Reading a helical minibinder against an Alteromonadales acyltransferase, one edit at a time

The surface to picture here is a mostly greasy one, built from helices near the start of the target chain, with a few loop residues at its edge. Isoleucines and leucines dominate, some aromatic rings sit among them, and lysines lie toward one end. The target is an acyltransferase from Alteromonadales, and the chain shown may be only one domain of it. The binder is a small helical protein that covers this surface mainly with its helices 4 and 5, plus a little help from helix 2. Both the structures and the outcomes below are computed; nobody has measured them, so whether any of these designs really binds is unknown.

Target sequence: MLKNKFIKISIKKLIVRLHNYILTLCFFFKLRAHYLNLFSNNNICLTSTVHSGVFLFDFANLKIGSGTTINQGCYIDNRCGVNIGDNVNISHDCKIYSQGHDINKCGAPLLNRTVNINDNVWLFPNVTIMPGVTIGKGAIIFPNSVVTKDIPDFHVFGGNPAKFIKIHDPEITWTINNRIHFSK
Starting binder sequence: MKGKKILEKLLKKAGGDYLKAVAEFAEEFKKLSPEDLEEMAEEALERAKENPEALFVFMGILLEAYKRDDYDLALRLLKKYEKYMEEVRAASS

Backbone model:
Amino acid sequence: MLKNKFIKISIKKLIVRLHNYILTLCFFFKLRAHYLNLFSNNNICLTSTVHSGVFLFDFANLKIGSGTTINQGCYIDNRCGVNIGDNVNISHDCKIYSQGHDINKCGAPLLNRTVNINDNVWLFPNVTIMPGVTIGKGAIIFPNSVVTKDIPDFHVFGGNPAKFIKIHDPEITWTINNRIHFSK
Amino acid sequence: MKGKKILEKLLKKAGGDYLKAVAEFAEEFKKLSPEDLEEMAEEALERAKENPEALFVFMGILLEAYKRDDYDLALRLLKKYEKYMEEVRAASS
Repeated sequence: MLKNKFIKISIKKLIVRLHNYILTLCFFFKLRAHYLNLFSNNNICLTSTVHSGVFLFDFANLKIGSGTTINQGCYIDNRCGVNIGDNVNISHDCKIYSQGHDINKCGAPLLNRTVNINDNVWLFPNVTIMPGVTIGKGAIIFPNSVVTKDIPDFHVFGGNPAKFIKIHDPEITWTINNRIHFSK
Repeated sequence: MKGKKILEKLLKKAGGDYLKAVAEFAEEFKKLSPEDLEEMAEEALERAKENPEALFVFMGILLEAYKRDDYDLALRLLKKYEKYMEEVRAASS
């Protein structure tokens, strides 16, 4: 029983290595999206871009809506699920974690919690999202921030840990997302 | 030999497209014996030397072995993949 669990985990790690190698062979973002959608519980809209140089911790449990871009250098720990909505811009070198450890409990057990990034969100470069965080529609997270709590709709947060800065006008959120989307 | 013919048949139905072959015929993988899966995986790795998209088929077979909890098959397939990578590296030097 324990021997089989150890073997299963070890084999999965090797499969994930192969998975990330295959992703490097996919030149075009549509080919990468098609490949990712071959596997269970993935749903990547073909109008969204997962840039080369994105690293995935699992071969499943990734959902991405339409018109979304995940830029190079991002680490996505999708082991416990990562759901990303429509028209999201995730700038380079962001890290999204759906699994961590609870250091406040004996043995530091796993903390497994899905991350949800709602529509029209903009993550600036080098943002870190901790397990279980939901980022509300139209939210903006400034560079080098560490988000440890849910972010309400149309809020602007920044810092480590990320703190409230201001509330963003919903109409301006569409304008900002359009500028970034088109200038890219 | 048998795995080669299975892969050829699937590719023919998919118009030569490895990704389409995996997407449309995943149910066929579930019906195959471990021996047939292994033979098809060997052929996929051989084809991957010319077209890396054949690795989509290999990945599908490996995941089927994993889903069956057939760890002996999965490990044998991973060993074949290591040999494939050694050969690919040697050919590029």

In the starting design, binder residues F56 and M59 on helix 4 reach the most target residues: F56 touches I22, C26, L31 and Y35, while M59 touches I15, L18, H19, I22 and F39. Further along that helix, L62 and L63 meet I15, and L63 also meets F39 and F59. Y66 lies across K8, I11, K12 and I15. The binder's D69 forms a salt bridge with the target's K8, and Y71, A74 and L75 cover the I11 area from helix 5. Each trial below changes the working design, which at first is this starting design.

Trial 1 is L63→N, on binder helix 4. It is expected to be a much weaker binder. The leucine sits against the target's I15, F39 and F59, and with asparagine the model no longer gives a trustworthy placement of the binder. A likely reason is polarity: asparagine is close to leucine in size but poorly suited to greasy neighbours. The working design keeps L63.

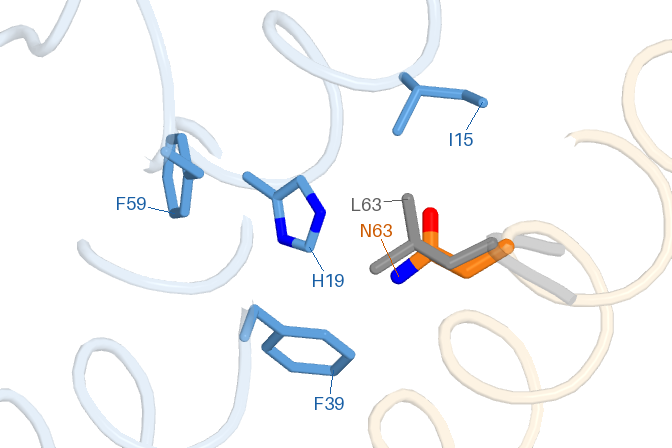
L63→N beside target residues I15, H19, F39 and F59, with the old side chain in gray, the new one in orange and the target's residues in blue. In every panel, a dashed line is a polar contact in that particular model; the discussion ignores those that don't recur across predictions.

Trial 2 is Y71→D, on binder helix 5. The edit is predicted to impair binding severely. Y71 lies against I7, K8 and I11 of the target, and the aspartate version has no reliable docked arrangement. Aspartate is small and charged, so it probably cannot replace the ring's contact with the two isoleucines, even with a lysine nearby. Y71 stays.

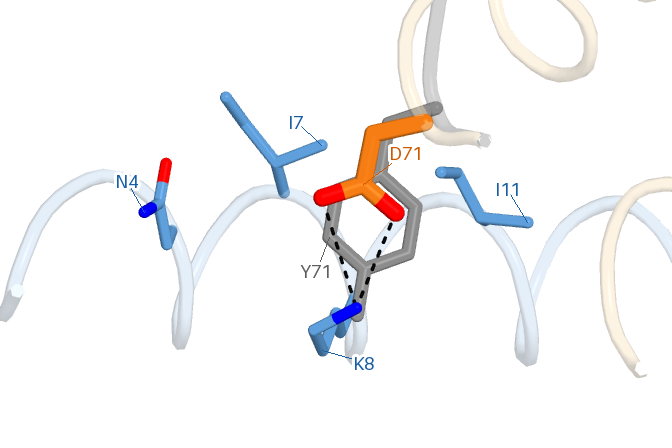
Y71→D beside target residues N4, I7, K8 and I11.

Trial 3 returns to helix 4 with L63→S. By the score it is far inferior to the working design. The leucine's contacts with I15, F39 and F59 have no dependable counterpart here, because the predicted complex is itself uncertain. Serine is both smaller than leucine and polar, and either property could plausibly hurt beside two phenylalanines. L63 is retained.

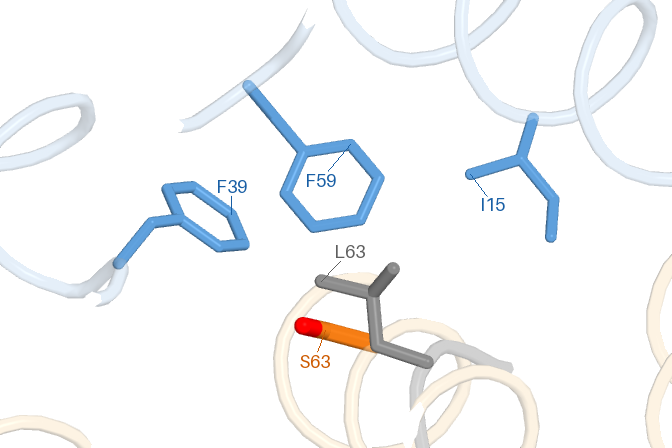
L63→S beside target residues I15, F39 and F59.

Trial 4 is Y66→T, one helical turn further along helix 4. It is expected to reduce affinity by a large margin. Y66 spans K8, I11, K12 and I15 on the target, and once threonine takes its place the binder's position cannot be predicted with confidence. Threonine keeps a hydroxyl but loses the ring, so the likely problem is the missing bulk. The edit is dropped.

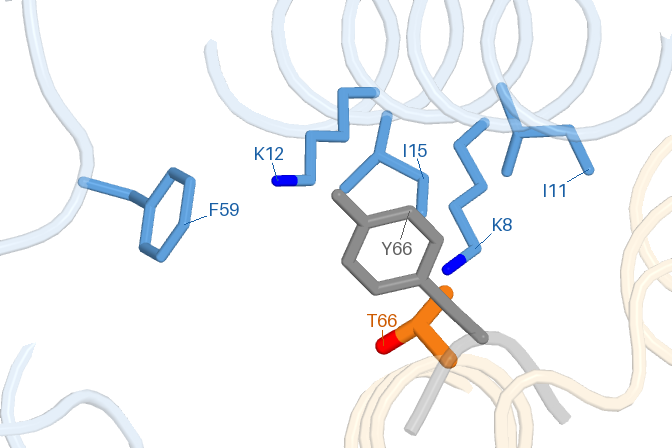
Y66→T beside target residues K8, I11, K12, I15 and F59.

Trial 5 is L62→R, also on helix 4. The variant is predicted to bind far more weakly. L62 touches only I15 in the working design, yet after the edit the model finds no convincing complex. Arginine is long and positively charged, which probably makes it a poor guest on a surface of leucines and isoleucines. L62 remains.

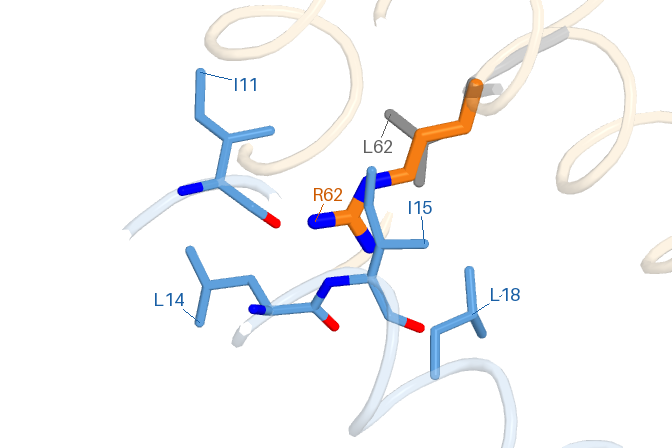
L62→R, laid onto the earlier design's pose, beside target residues I11, L14, I15 and L18.

Trial 6 is Y66→I. Its predicted binding is much worse than that of the working design. Isoleucine is greasy and would seem at home near I11 and I15, but the tyrosine's contacts with those residues and with K8 and K12 give way to an unreliable prediction. Greasiness alone seems not to be enough here; isoleucine lacks both the aromatic ring and the hydroxyl. The working design is unchanged.

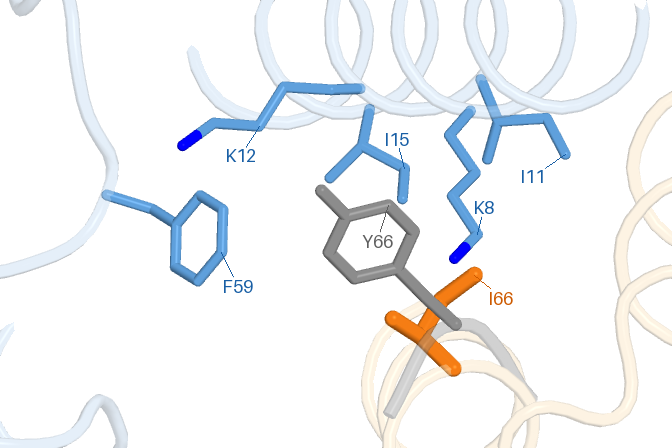
Y66→I beside target residues K8, I11, K12, I15 and F59.

Trial 7 is Y66→F, which removes just the hydroxyl from the same side chain. It is far inferior by the score. The ring that covers K8, I11, K12 and I15 is still present in the sequence, but the modelled complex is no longer dependable. That points to the hydroxyl as something the design needs, although the listed contacts show no hydrogen bond from it, so its exact role stays open. Y66 is kept.

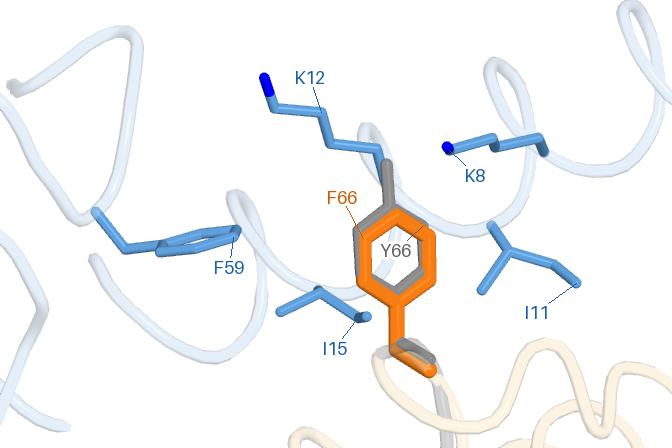
Y66→F beside target residues K8, I11, K12, I15 and F59.

Trial 8 is L78→Y, on helix 5. It is expected to bind about as well as the working design. The leucine touches L14 on the target, and the tyrosine touches L14 too. A larger aromatic side chain can evidently keep that one greasy contact in the model, which may be why little changes. With no predicted gain, L78 stays.

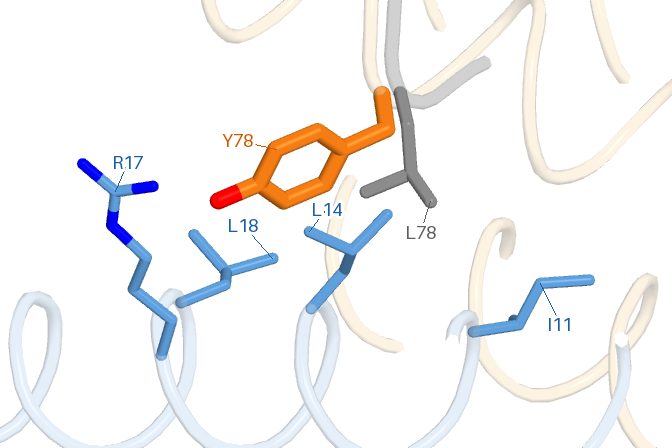
L78→Y beside target residues I11, L14, R17 and L18.

Trial 9 is L63→V, on helix 4. The edit is predicted to improve binding. Valine gives up the contact with I15 but keeps F39 and F59. Elsewhere in the interface, M59 now reaches Y35, Y66 reaches F59, and K67 hydrogen-bonds to S40. Valine stays greasy while being slightly smaller than leucine, which may let the surrounding side chains settle closer to the target. L63→V is carried forward, so the working design now has V63.

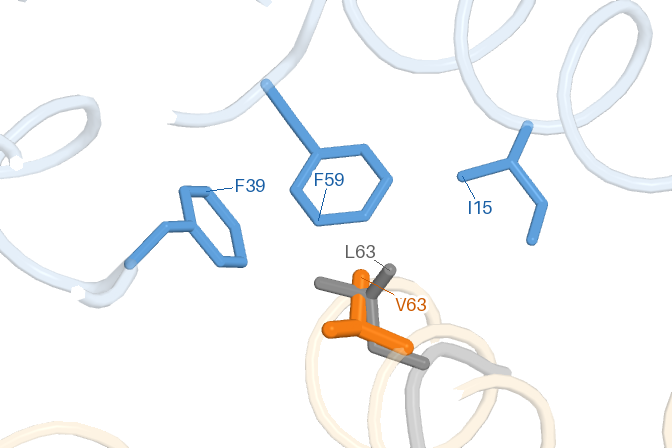
L63→V beside target residues I15, F39 and F59.

Trial 10 is Y71→D, now tested alongside V63. It is again expected to be a much weaker binder. Y71 still covers I7, K8 and I11 before the edit, and aspartate again leaves the model without a credible complex. The same inference holds: a short, charged side chain is a poor substitute for a broad ring against isoleucines. Y71 remains in place.

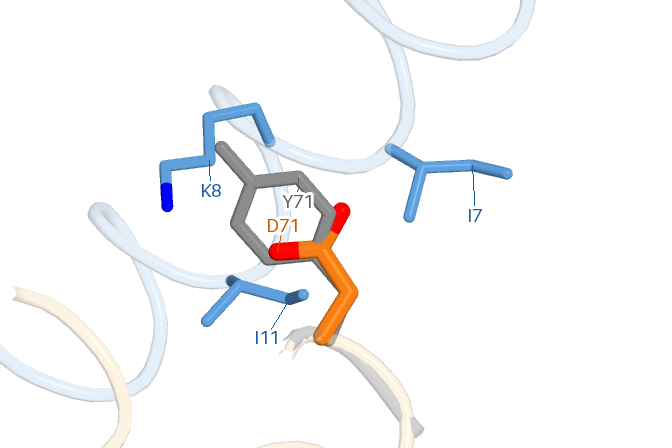
Y71→D beside target residues I7, K8 and I11.

Trial 11 is Y66→L. It is expected to reduce affinity greatly. In the working design Y66 touches F59 as well as K8, I11, K12 and I15, and with leucine none of this survives in a pose worth trusting. Leucine is greasy and fairly large, but like isoleucine it has neither ring nor hydroxyl, which probably explains the failure. The edit is not kept.

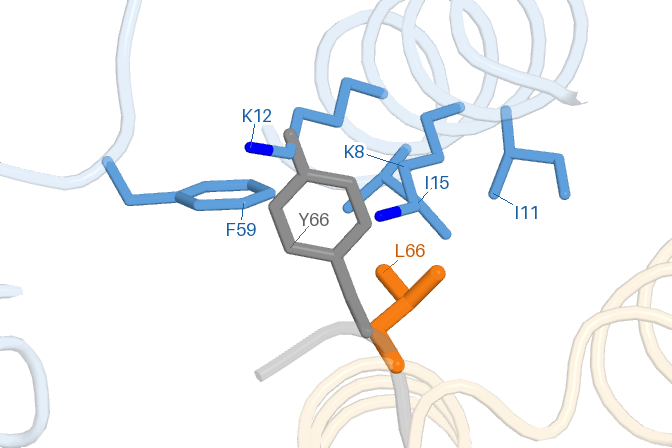
Y66→L beside target residues K8, I11, K12, I15 and F59.

Trial 12 is E53→R, near the start of helix 4. By the score it is neither superior nor inferior to any meaningful degree. The glutamate only grazes L31 on the target, whereas the arginine lies against it more fully. The added contact is with a greasy residue that offers arginine's charge no partner, so it may be worth little. E53 stays.

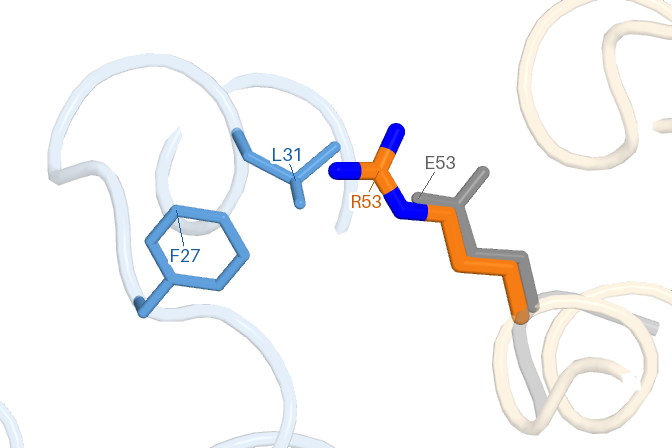
E53→R beside target residues F27 and L31.

Trial 13 is Y66→F, this time with V63 present. It is predicted to impair binding severely. Here the complex is still modelled with confidence, and the phenylalanine touches the same five residues as the tyrosine: K8, I11, K12, I15 and F59. What disappears lies nearby, namely the salt bridge between the binder's D69 and the target's K8, and A74's contact with I11. The lost hydroxyl may therefore matter through its effect on the neighbours rather than through its own contacts. Y66 is retained.

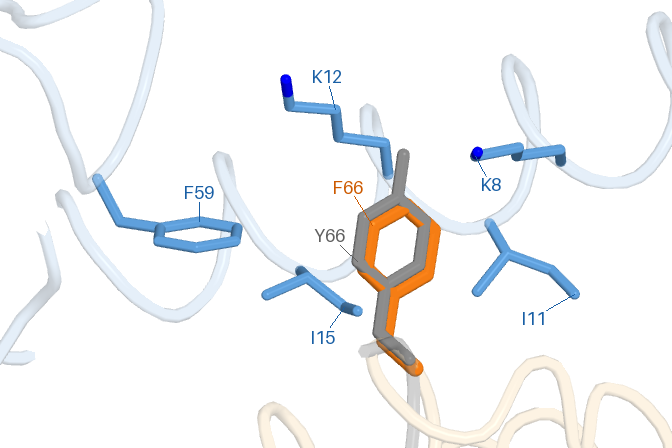
Y66→F beside target residues K8, I11, K12, I15 and F59.

Trial 14 is K67→R, on helix 4. The variant is expected to be a weaker binder. K67 hydrogen-bonds to S40 on the target, while the arginine makes no lasting contact there. Both side chains are positively charged, so charge alone does not account for the difference; arginine's bulkier end group may simply suit this spot less well. The working design keeps K67.

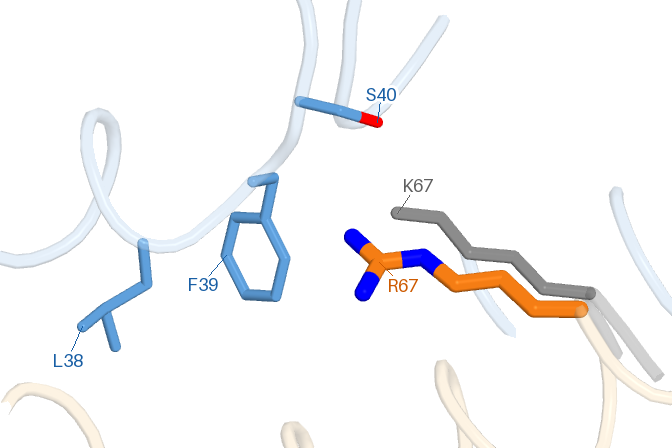
K67→R beside target residues L38, F39 and S40.

Trial 15 is V63→W. It is far inferior by the score. Valine sits against F39 and F59, and replacing it with tryptophan costs the model its confidence in how the two proteins fit together. Tryptophan is greasy and aromatic, so size is the likelier fault: the side chain is probably too large for the space. V63 stays.

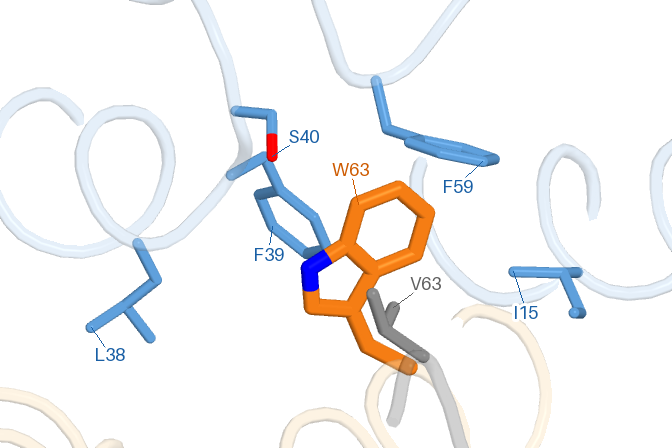
V63→W beside target residues I15, L38, F39, S40 and F59.

Trial 16 is G60→K, on helix 4. It is expected to enhance affinity. The glycine has no side chain to offer and makes no lasting contact with the target, whereas the lysine forms a hydrogen bond to the backbone of L38. One contact is lost elsewhere, between the binder's L19 and Y35. The new polar contact plausibly outweighs that loss. G60→K is carried forward, and the working design now has K60 and V63.

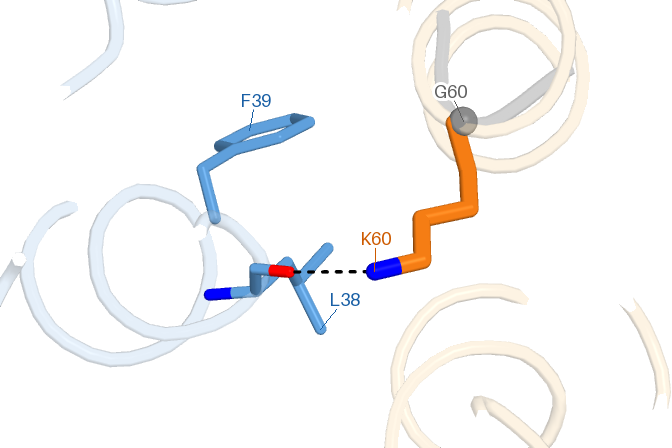
G60→K beside target residues L38 and F39.

Trial 17 is Y71→D once more, now with both K60 and V63 in place. It is predicted to weaken binding, clearly though not as drastically as in the earlier backgrounds. The complex holds together in the model, but aspartate touches only I7, where tyrosine also covered K8 and I11. L19 regains its contact with Y35, which does not make up the difference. The shorter side chain probably covers too little surface. Y71 is kept.

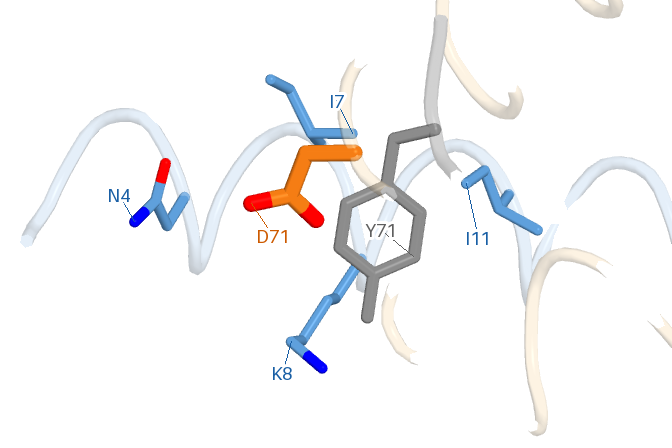
Y71→D beside target residues N4, I7, K8 and I11.

Trial 18 is L32→I, in a binder loop. Predicted binding is essentially unchanged. Neither the leucine nor the isoleucine makes a steady contact with the target, and the two are alike in size and greasiness, so a flat result is unsurprising. Y66 loses its contact with I11, and the contacts do not explain why that costs so little. The edit is not carried forward.

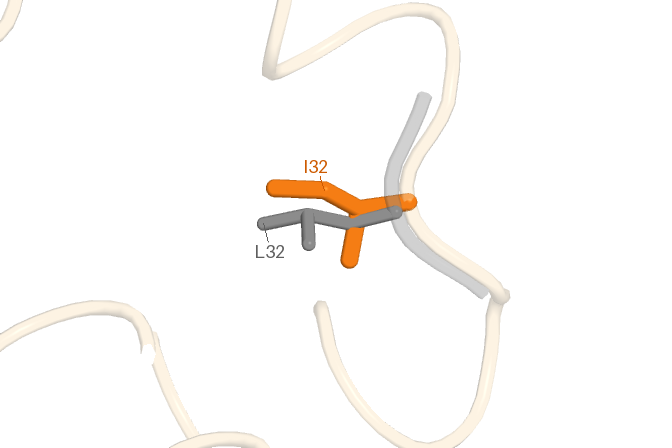
L32→I in its binder loop, with no target residue close enough to be drawn.

The best design overall is therefore the starting binder with L63→V and G60→K, and it is predicted to bind far better than the start.

Final binder sequence: MKGKKILEKLLKKAGGDYLKAVAEFAEEFKKLSPEDLEEMAEEALERAKENPEALFVFMKILVEAYKRDDYDLALRLLKKYEKYMEEVRAASS

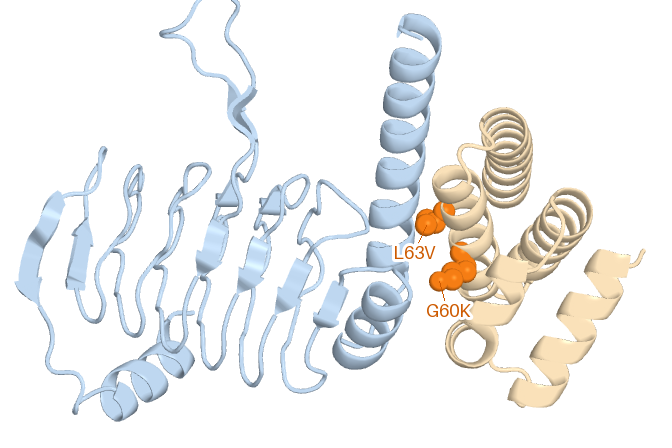
The whole final complex, with the target in pale blue, the binder in pale orange and the side chains that differ from the start as orange spheres.

What do the predictions favor against this target? Above all, a binder that keeps a well-fitted greasy face on the helical surface. Position 63, facing F39 and F59, favors a compact greasy side chain: valine does better than leucine, while asparagine, serine and tryptophan all do much worse. Position 62, against I15, favors leucine over arginine, the only replacement tried.

Position 66 is the most demanding of those tested. It favors a complete tyrosine over K8, I11, K12, I15 and F59; threonine, isoleucine, leucine and phenylalanine all fall far short, so both ring and hydroxyl appear to matter. Position 71 also favors tyrosine, over I7, K8 and I11, and aspartate is worse there in every background tried.

Polar side chains help where they find a partner at the edge. Lysine at 60 reaches the backbone of L38, and lysine at 67 reaches S40, where arginine is a poorer stand-in. The salt bridge from D69 to K8 looks worth protecting, though its loss was seen only together with other changes. Positions 32, 53 and 78 tolerate the single replacements tried at each. F56 and M59 touch many target residues and probably carry much of the interface, but neither was edited, so that rests on contacts alone. The things to avoid are charge or polarity pressed against the isoleucines and phenylalanines, excess bulk near F39 and F59, and any trimming of the tyrosine at 66.